# Designing a nanobody against HypA

The target is hydrogenase maturation factor HypA from Halobacteria: MHELSIASRLVDRALSAADEHDADDVEALAIDVGRAAHVNPDQLQFCLETAVDETIAADATIDIETVSPRARCDCGWDGEPDRLEETIAYAPDVRCPDCGKRAELVAGRECRLRSIEIPDANATEASS

The starting nanobody, numbered sequentially rather than by an antibody scheme: QVQLAETGGGLVQPGGARTLSCAASESLSFFPAMGWYRQAPGKPRELVAEISSSGTITYGDSLKGRFTISRDNAANTVNLQMNNLAPEDTALYYCNAIAEALGVLLRYWGQGTQVTVSS

Here is the predicted structure of the unmutated complex.
């Protein structure tokens, strides 16, 4: 259910972006899923395949890329936090490995549509 | 919808040169970036060159100074000058244009133009 709601939102975004550019076909969707987003990429893939049905993206290739988390600490540390996936699912605080203080997660919670691919419209059949 | 038309492909002798041209149906200023990709049989599509609307240029790693991308705003084209061509440059060359809507990148592809370097 969580992945299905996300998939619907992503497909709606893809269709809206395509519509702004008058595209009649979407050939591919590229999606970023943060490792800290609490989203199962395999389940999201299945949900996306369902959500594109009967749309202009029905035959689109779906490419999901997992994004590594990145955090930044006031002490100057910037990197991939330890133990983010080894703690409980609701551990919102990230700790700096250098100083032990709270660090800010700056990447790795997203689940977003990065791009769509639009096929060549010049494949016309008639010029008369 | 955006249309890209590639020209300039064909058969070339080793060591030869060729210029590919991509004409866009929209002003080049519409696209934050445009460029060229190529795909040889059995290989993944790879970046050849990309030029941003501000003039920033990125070349693919394997092309080291043999290829030059430029934009001609008056002609509304992005051109790829290819020099010292070798059989390994044989590929289908695609024009690519990048637009943006609602925080999403839209990648437009041309049909491709074949460049074949004879042995």
């Amino acid at each position: 259910m969580h992945e299905l709601s996300i998939a619907s939102r992503l497909v709606d975004r893809a269709l809206s972006a395509a519509d702004e550019h008058d595209a009649d076909d979407v050939e591919a969707l590229a999606i970023d899923v943060g490792r800290a987003a609490h989203v199962n990429p395999d389940q999201l893939q299945f949900c996306l395949e369902t959500a594109v049905d009967e749309t202009i993206a029905a035959d689109a290739t779906i490419d999901i890329e997992t994004v590594s988390p990145r955090a930044r600490c006031d002490c100057g540390w910037d990197g991939e936090p330890d133990r983010l996936e080894e703690t409980i699912a609701y551990a919102p605080d990230v700790r700096c490995p250098d100083c032990g203080k709270r660090a800010e997660l700056v990447a790795g919670r997203e689940c977003r549509l990065r791009s769509i691919e639009i096929p060549d419209a010049n494949a016309t059949e008639a010029s008369s | 919808q955006v249309q890209l038309a590639e020209t300039g492909g064909g058969l070339v002798q080793p060591g030869g040169a060729r210029t590919l041209s991509c004409a866009a149906s929209e002003s080049l200023s519409f696209f934050p970036a445009m460029g060229w990709y190529r795909q040889a049989p059995g290989k993944p599509r790879e970046l050849v060159a990309e030029i941003s609307s501000s003039g920033t240029i990125t070349y693919g790693d394997s092309l080291k100074g043999r290829f030059t991308i430029s934009r001609d705003n008056a002609a509304n084209t992005v051109n790829l000058q290819m020099n010292n061509l070798a059989p390994e440059d044989t590929a289908l060359y695609y024009c690519n244009a990048i637009a943006e809507a609602l925080g999403v990148l839209l990648r437009y592809w041309g049909q491709g133009t074949q460049v074949t370097v004879s042995s």

None of these binders has been made or tested, so all structures and binding effects are predictions.

## CDR3 across the target's helix and strand

If A101I is made, the binder is predicted to bind far worse than the starting design. The CDR3 alanine sits against A17 and E20 on the target's helix, and the variant has no reliable pose. A larger, branched side chain probably doesn't fit there.

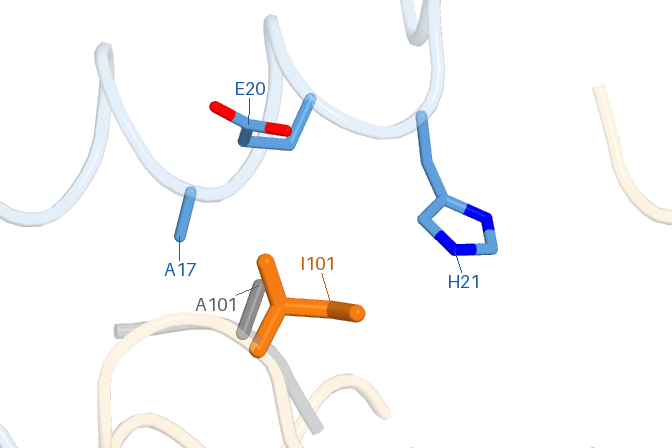
A101I beside target A17, E20 and H21, with the old side chain gray, the new one orange and target residues blue. Only one of the repeated predictions is pictured each time, with dashes for its possible hydrogen bonds; some don't hold up in repeat predictions, and the text doesn't count them.

Bottom line on F30R/L102Q/R107W: much poorer predicted binding. Originally, F30 in CDR1 touches target H21, L102 lies against target S16 and E20, and R107 pairs its backbone with the target's strand. The variant can't be placed with confidence, and no single change can be blamed.

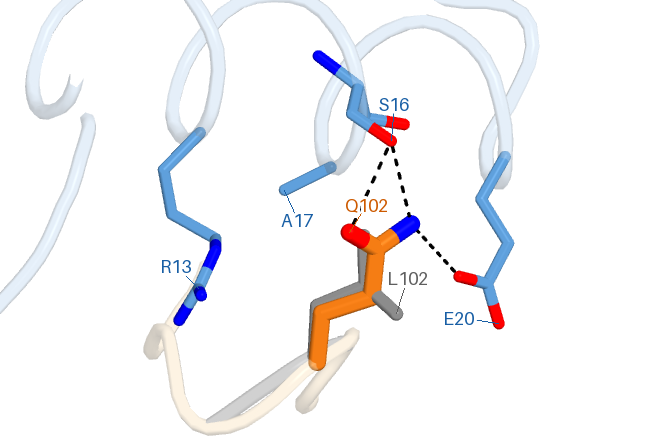
L102Q near target R13, S16, A17 and E20.

L105F/L106F/R107Y is a large predicted loss for binding. The original residues run along target R114 to I118, with L106 also reaching A17 and H21 on the helix. No dependable pose emerges, perhaps because the aromatic rings crowd this stretch.

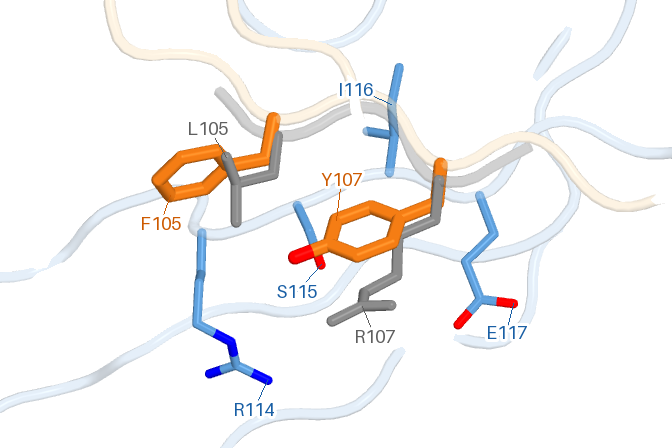
R107Y and L105F, laid onto the earlier pose, beside target R114 to E117.

## Position 107 and its neighbors along the strand

Make R107K alone, and the binder is expected to bind better. Like arginine, lysine forms backbone hydrogen bonds with target I116 and I118 and rests against E117. Both offer that glutamate a positive charge, so the contacts don't explain the gain. This variant becomes the current lead.

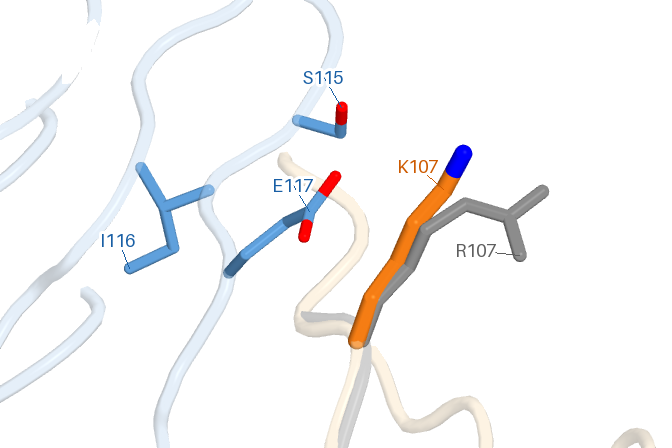
R107K beside target S115, I116 and E117.

Bottom line on K107Y: poorer modelled binding than the current lead. Tyrosine keeps the backbone bonds and touches target S115 as well as E117, while binder L106 loses contact with target A17. Giving up the positive charge beside E117 may be the cost.

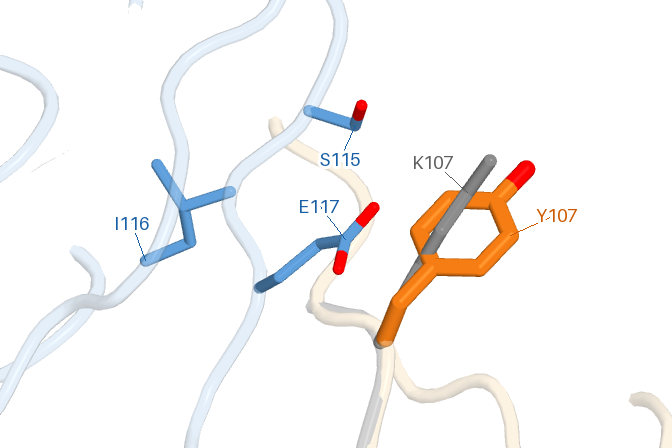
K107Y beside target S115, I116 and E117.

Y108D is a major loss for predicted binding. The tyrosine hydrogen-bonds to target H21 and covers I118, whereas the aspartate variant has no trustworthy pose. A short, charged side chain is probably a poor partner for I118, especially with acidic target residues nearby.

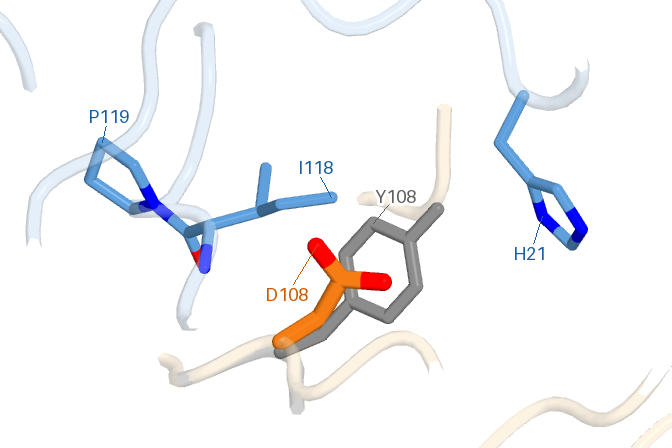
Y108D, laid onto the earlier pose, near target H21, I118 and P119.

With K107L, the binder is predicted to bind worse. The pose itself changes: the leucine touches target I6, A37 and C111 and bonds through its backbone to target R109. Losing the charge that complements E117 may make the original site less attractive.

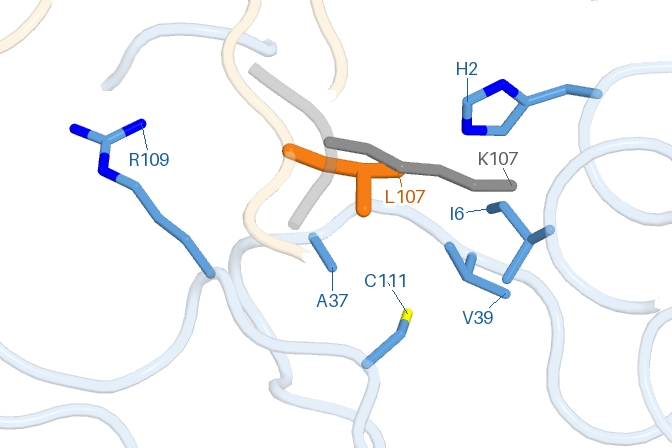
K107L, with the old binder laid onto the new pose, near target I6, A37, R109 and C111.

The computed verdict on L105V: binding essentially unaffected. Valine keeps leucine's backbone hydrogen bonds to target R114 and I116 and its contact with S115, which suggests the backbone does most of the work. The current lead keeps L105.

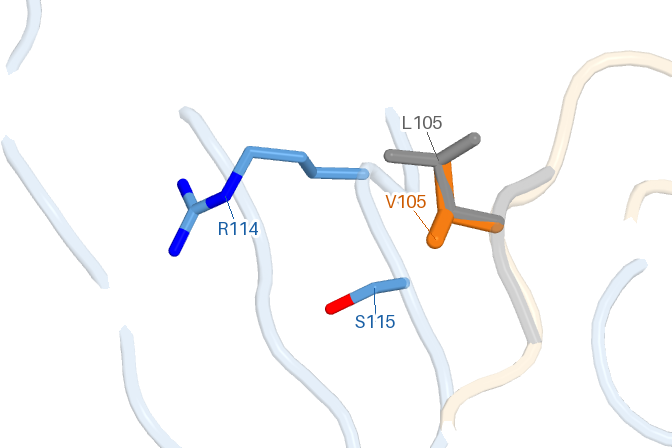
L105V beside target R114 and S115.

L105F/L106F/K107R is a large computed loss for binding, with no credible pose to replace the strand pairing. Arginine at 107 paired with the strand in the starting design, so suspicion falls on the phenylalanines. L106 sits between the target's helix and strand, where a ring may not fit, but neither phenylalanine is tried alone.

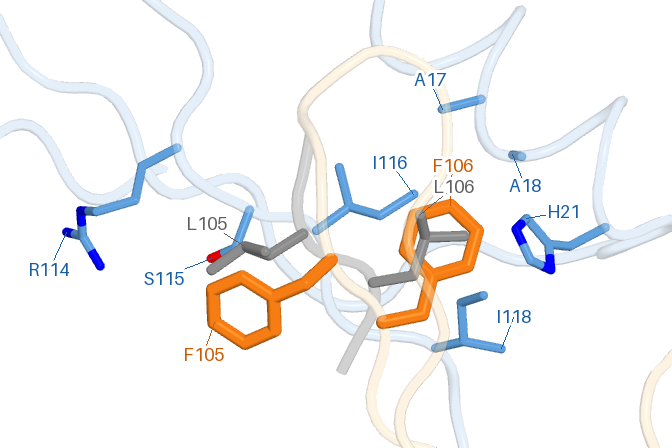
L106F and L105F near target A17, H21 and R114 to I116.

## The CDR3 tip, CDR1 and position 108

If L102P/G103S/Y108H is made, the binder is expected to bind much worse. Proline keeps the backbone bond to target R13 but gives up leucine's packing on R13, S16 and E20. Serine only grazes the target, as glycine did, and histidine touches I118 without tyrosine's bond to H21. Binder A101 and V104 also lose contacts, and a new bond from binder Q111 to target D120 apparently can't compensate.

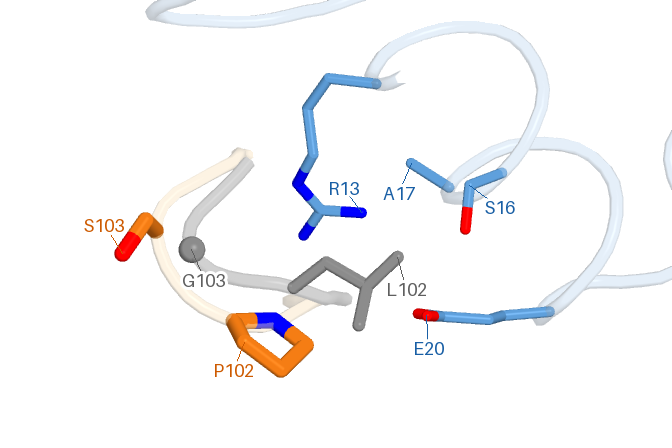
L102P and G103S near target R13, S16, A17 and E20.

Bottom line on F30G/P32L/Y108T: improved predicted binding. Position 30 gives up its contact with target H21, and position 32 has no steady contact either way. T108 touches target D120 instead of H21 and I118, while binder L106 loses I118 and K107 loses its packing on E117.

Meanwhile, framework residues Q1 and L4 gain backbone hydrogen bonds to target H21 and D120, respectively. Removing bulky rings may let the binder's N-terminus settle closer, though no change can be credited alone. All three carry forward in the current lead.

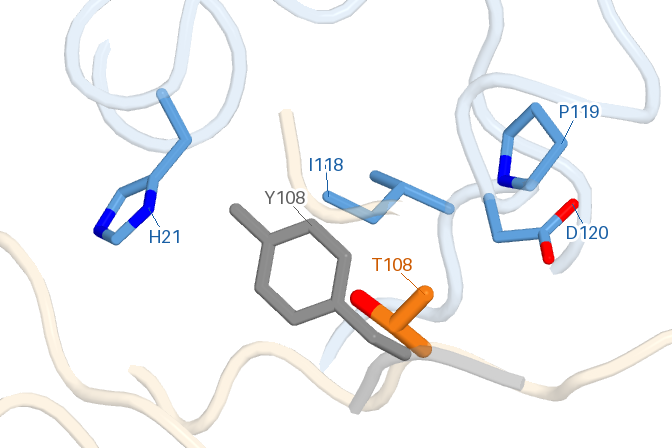
Y108T near target H21, I118, P119 and D120.

## Between the helix and the strand

L105A is predicted to be roughly binding-neutral. Even alanine preserves the backbone bonds to target R114 and I116 and the contact with S115, so leucine's extra carbons seem to add little. L105 stays.

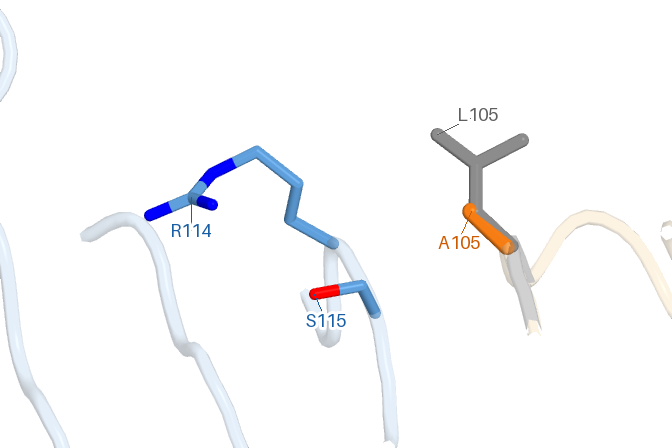
L105A beside target R114 and S115.

Introduce E100G/V104G/L105F, and modelled binding becomes far worse, with no well-defined pose. E100 only brushes target H21, but V104 nestles against R13, L113, S115 and I116, and L105 pairs with the strand. The glycines could remove packing and loosen the loop, although the phenylalanine may also contribute.

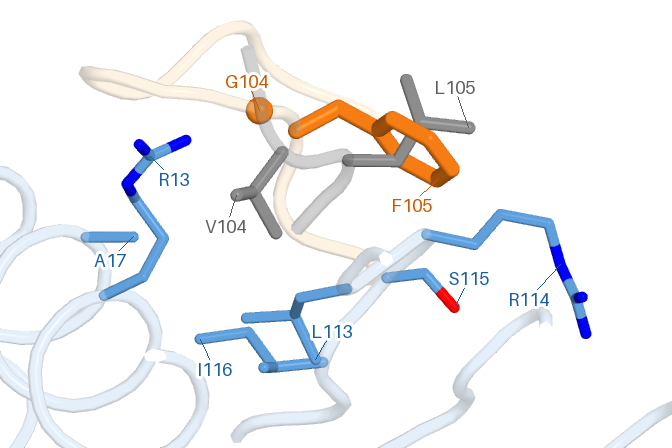
L105F and V104G, laid onto the earlier pose, near target R13, A17 and L113 to I116.

Bottom line on L102H/L106K/K107R: much weaker expected binding, and the pose is uncertain. L102 normally lies on the target's helix, and L106 meets A17, H21 and I116. Putting a charge into that largely nonpolar spot is a plausible problem, but this variant doesn't isolate it.

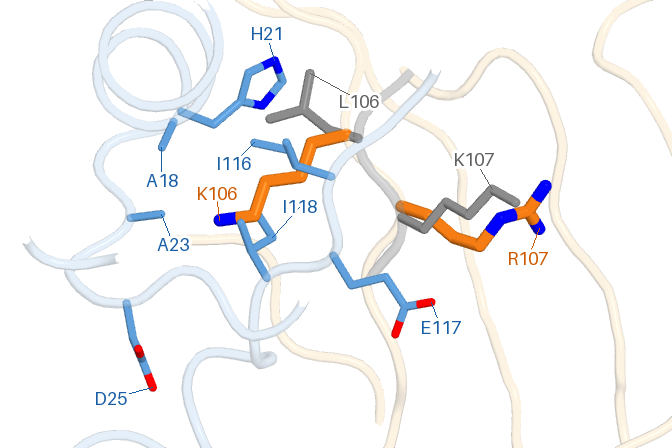
K107R and L106K, laid onto the earlier pose, near target H21 and I116 to I118.

L106V is a predicted gain for binding. Valine keeps target H21 and I116 and trades A17 for I118. Binder Q1, K107 and T108 pick up target A23, E117 and I118, respectively, although V104 loses I116. The shorter, strand-favoring side chain probably seats this segment better. This is now the current lead.

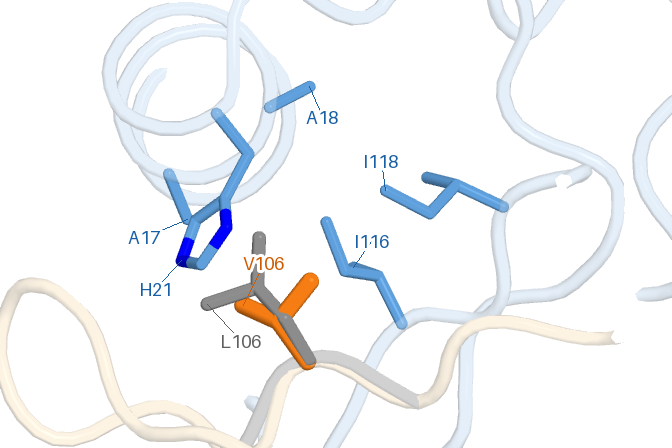
L106V among target A17, H21, I116 and I118.

If L32I/V106L/T108Y is made, the binder is predicted to bind worse. Position 32 still makes no steady contact, leucine swaps target I118 back for A17, and tyrosine keeps I118 but loses D120. Binder Q1 loses its backbone bond to target H21 and its contacts with D120 and A121. This fits the idea that bulk at 106 and 108 displaces the N-terminus.

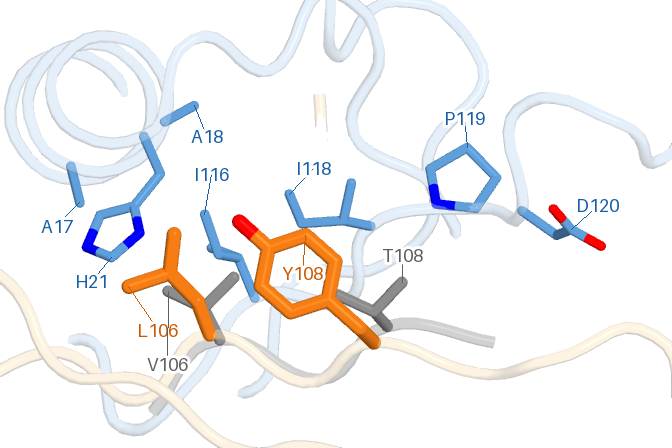
V106L and T108Y near target A17, H21, I116, I118 and D120.

Bottom line on V106I/K107R/T108Y: far poorer computed binding. Locally it looks fine: isoleucine adds target A17, arginine keeps lysine's contacts, and tyrosine trades D120 for a hydrogen bond to H21. However, binder Q1 again loses its bond to H21, along with A23 and D120, while gaining I118. That may contribute, but the contacts don't fully explain so large a drop.

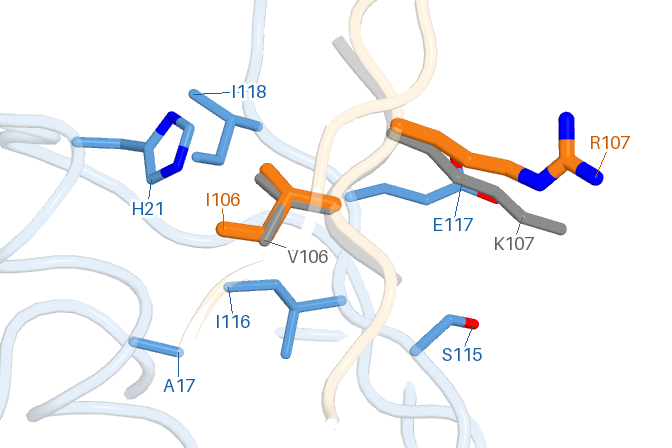
V106I and K107R near target A17, H21 and S115 to I118.

V104I is about binding-neutral in the prediction. Isoleucine keeps valine's contacts with target R13, L113 and S115 and adds A17. There seems to be room for the extra carbon but little reward, so V104 stays.

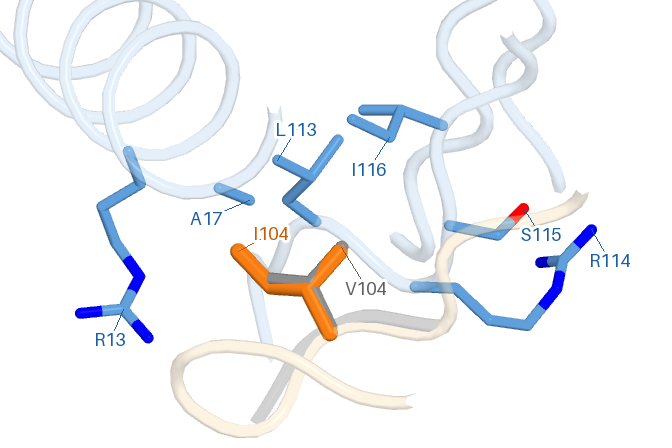
V104I among target R13, A17, L113 and S115.

## What HypA wants from a binder

The best design carries F30G/P32L/L106V/R107K/Y108T, has a confidently modelled interface and is predicted to bind far better than the start: QVQLAETGGGLVQPGGARTLSCAASESLSGFLAMGWYRQAPGKPRELVAEISSSGTITYGDSLKGRFTISRDNAANTVNLQMNNLAPEDTALYYCNAIAEALGVLVKTWGQGTQVTVSS

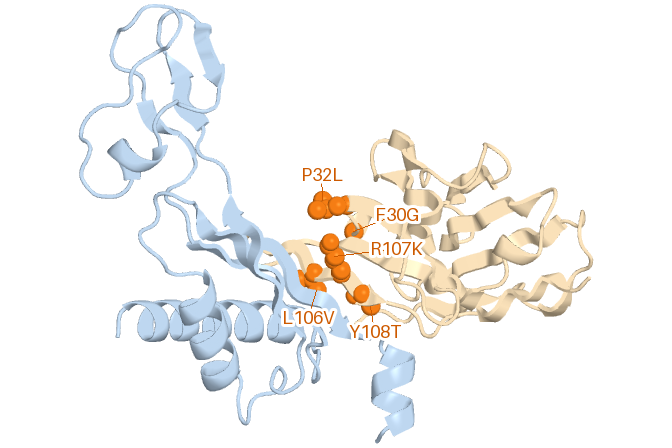
The whole final complex, with the target pale blue, the binder pale orange and side chains that differ from the start as orange spheres.

The predictions favor a binder that extends the target's strand, with backbone hydrogen bonds from binder positions 105, 107 and 109 to target R114, I116, I118 and D120. Position 105 accepts leucine, valine or alanine, while 107 does best with lysine beside target E117.

Toward the helix, they favor compact nonpolar side chains: alanine at binder position 101, valine or isoleucine at 104 and valine at 106, with leucine retained at 102. T108, introduced together with G30 and L32, accompanies closer framework contact. In the final model, binder Q1 to L4 engage target H21 to A23 and the stretch from P119 to E125, while binder W109 and Q111 hydrogen-bond to target E117 and D120.

The predictions argue against isoleucine at 101, aspartate at 108, and tyrosine or leucine at 107. Phenylalanine at 105 or 106, lysine at 106 and glycine at 104 also look risky, though they appear only alongside other changes.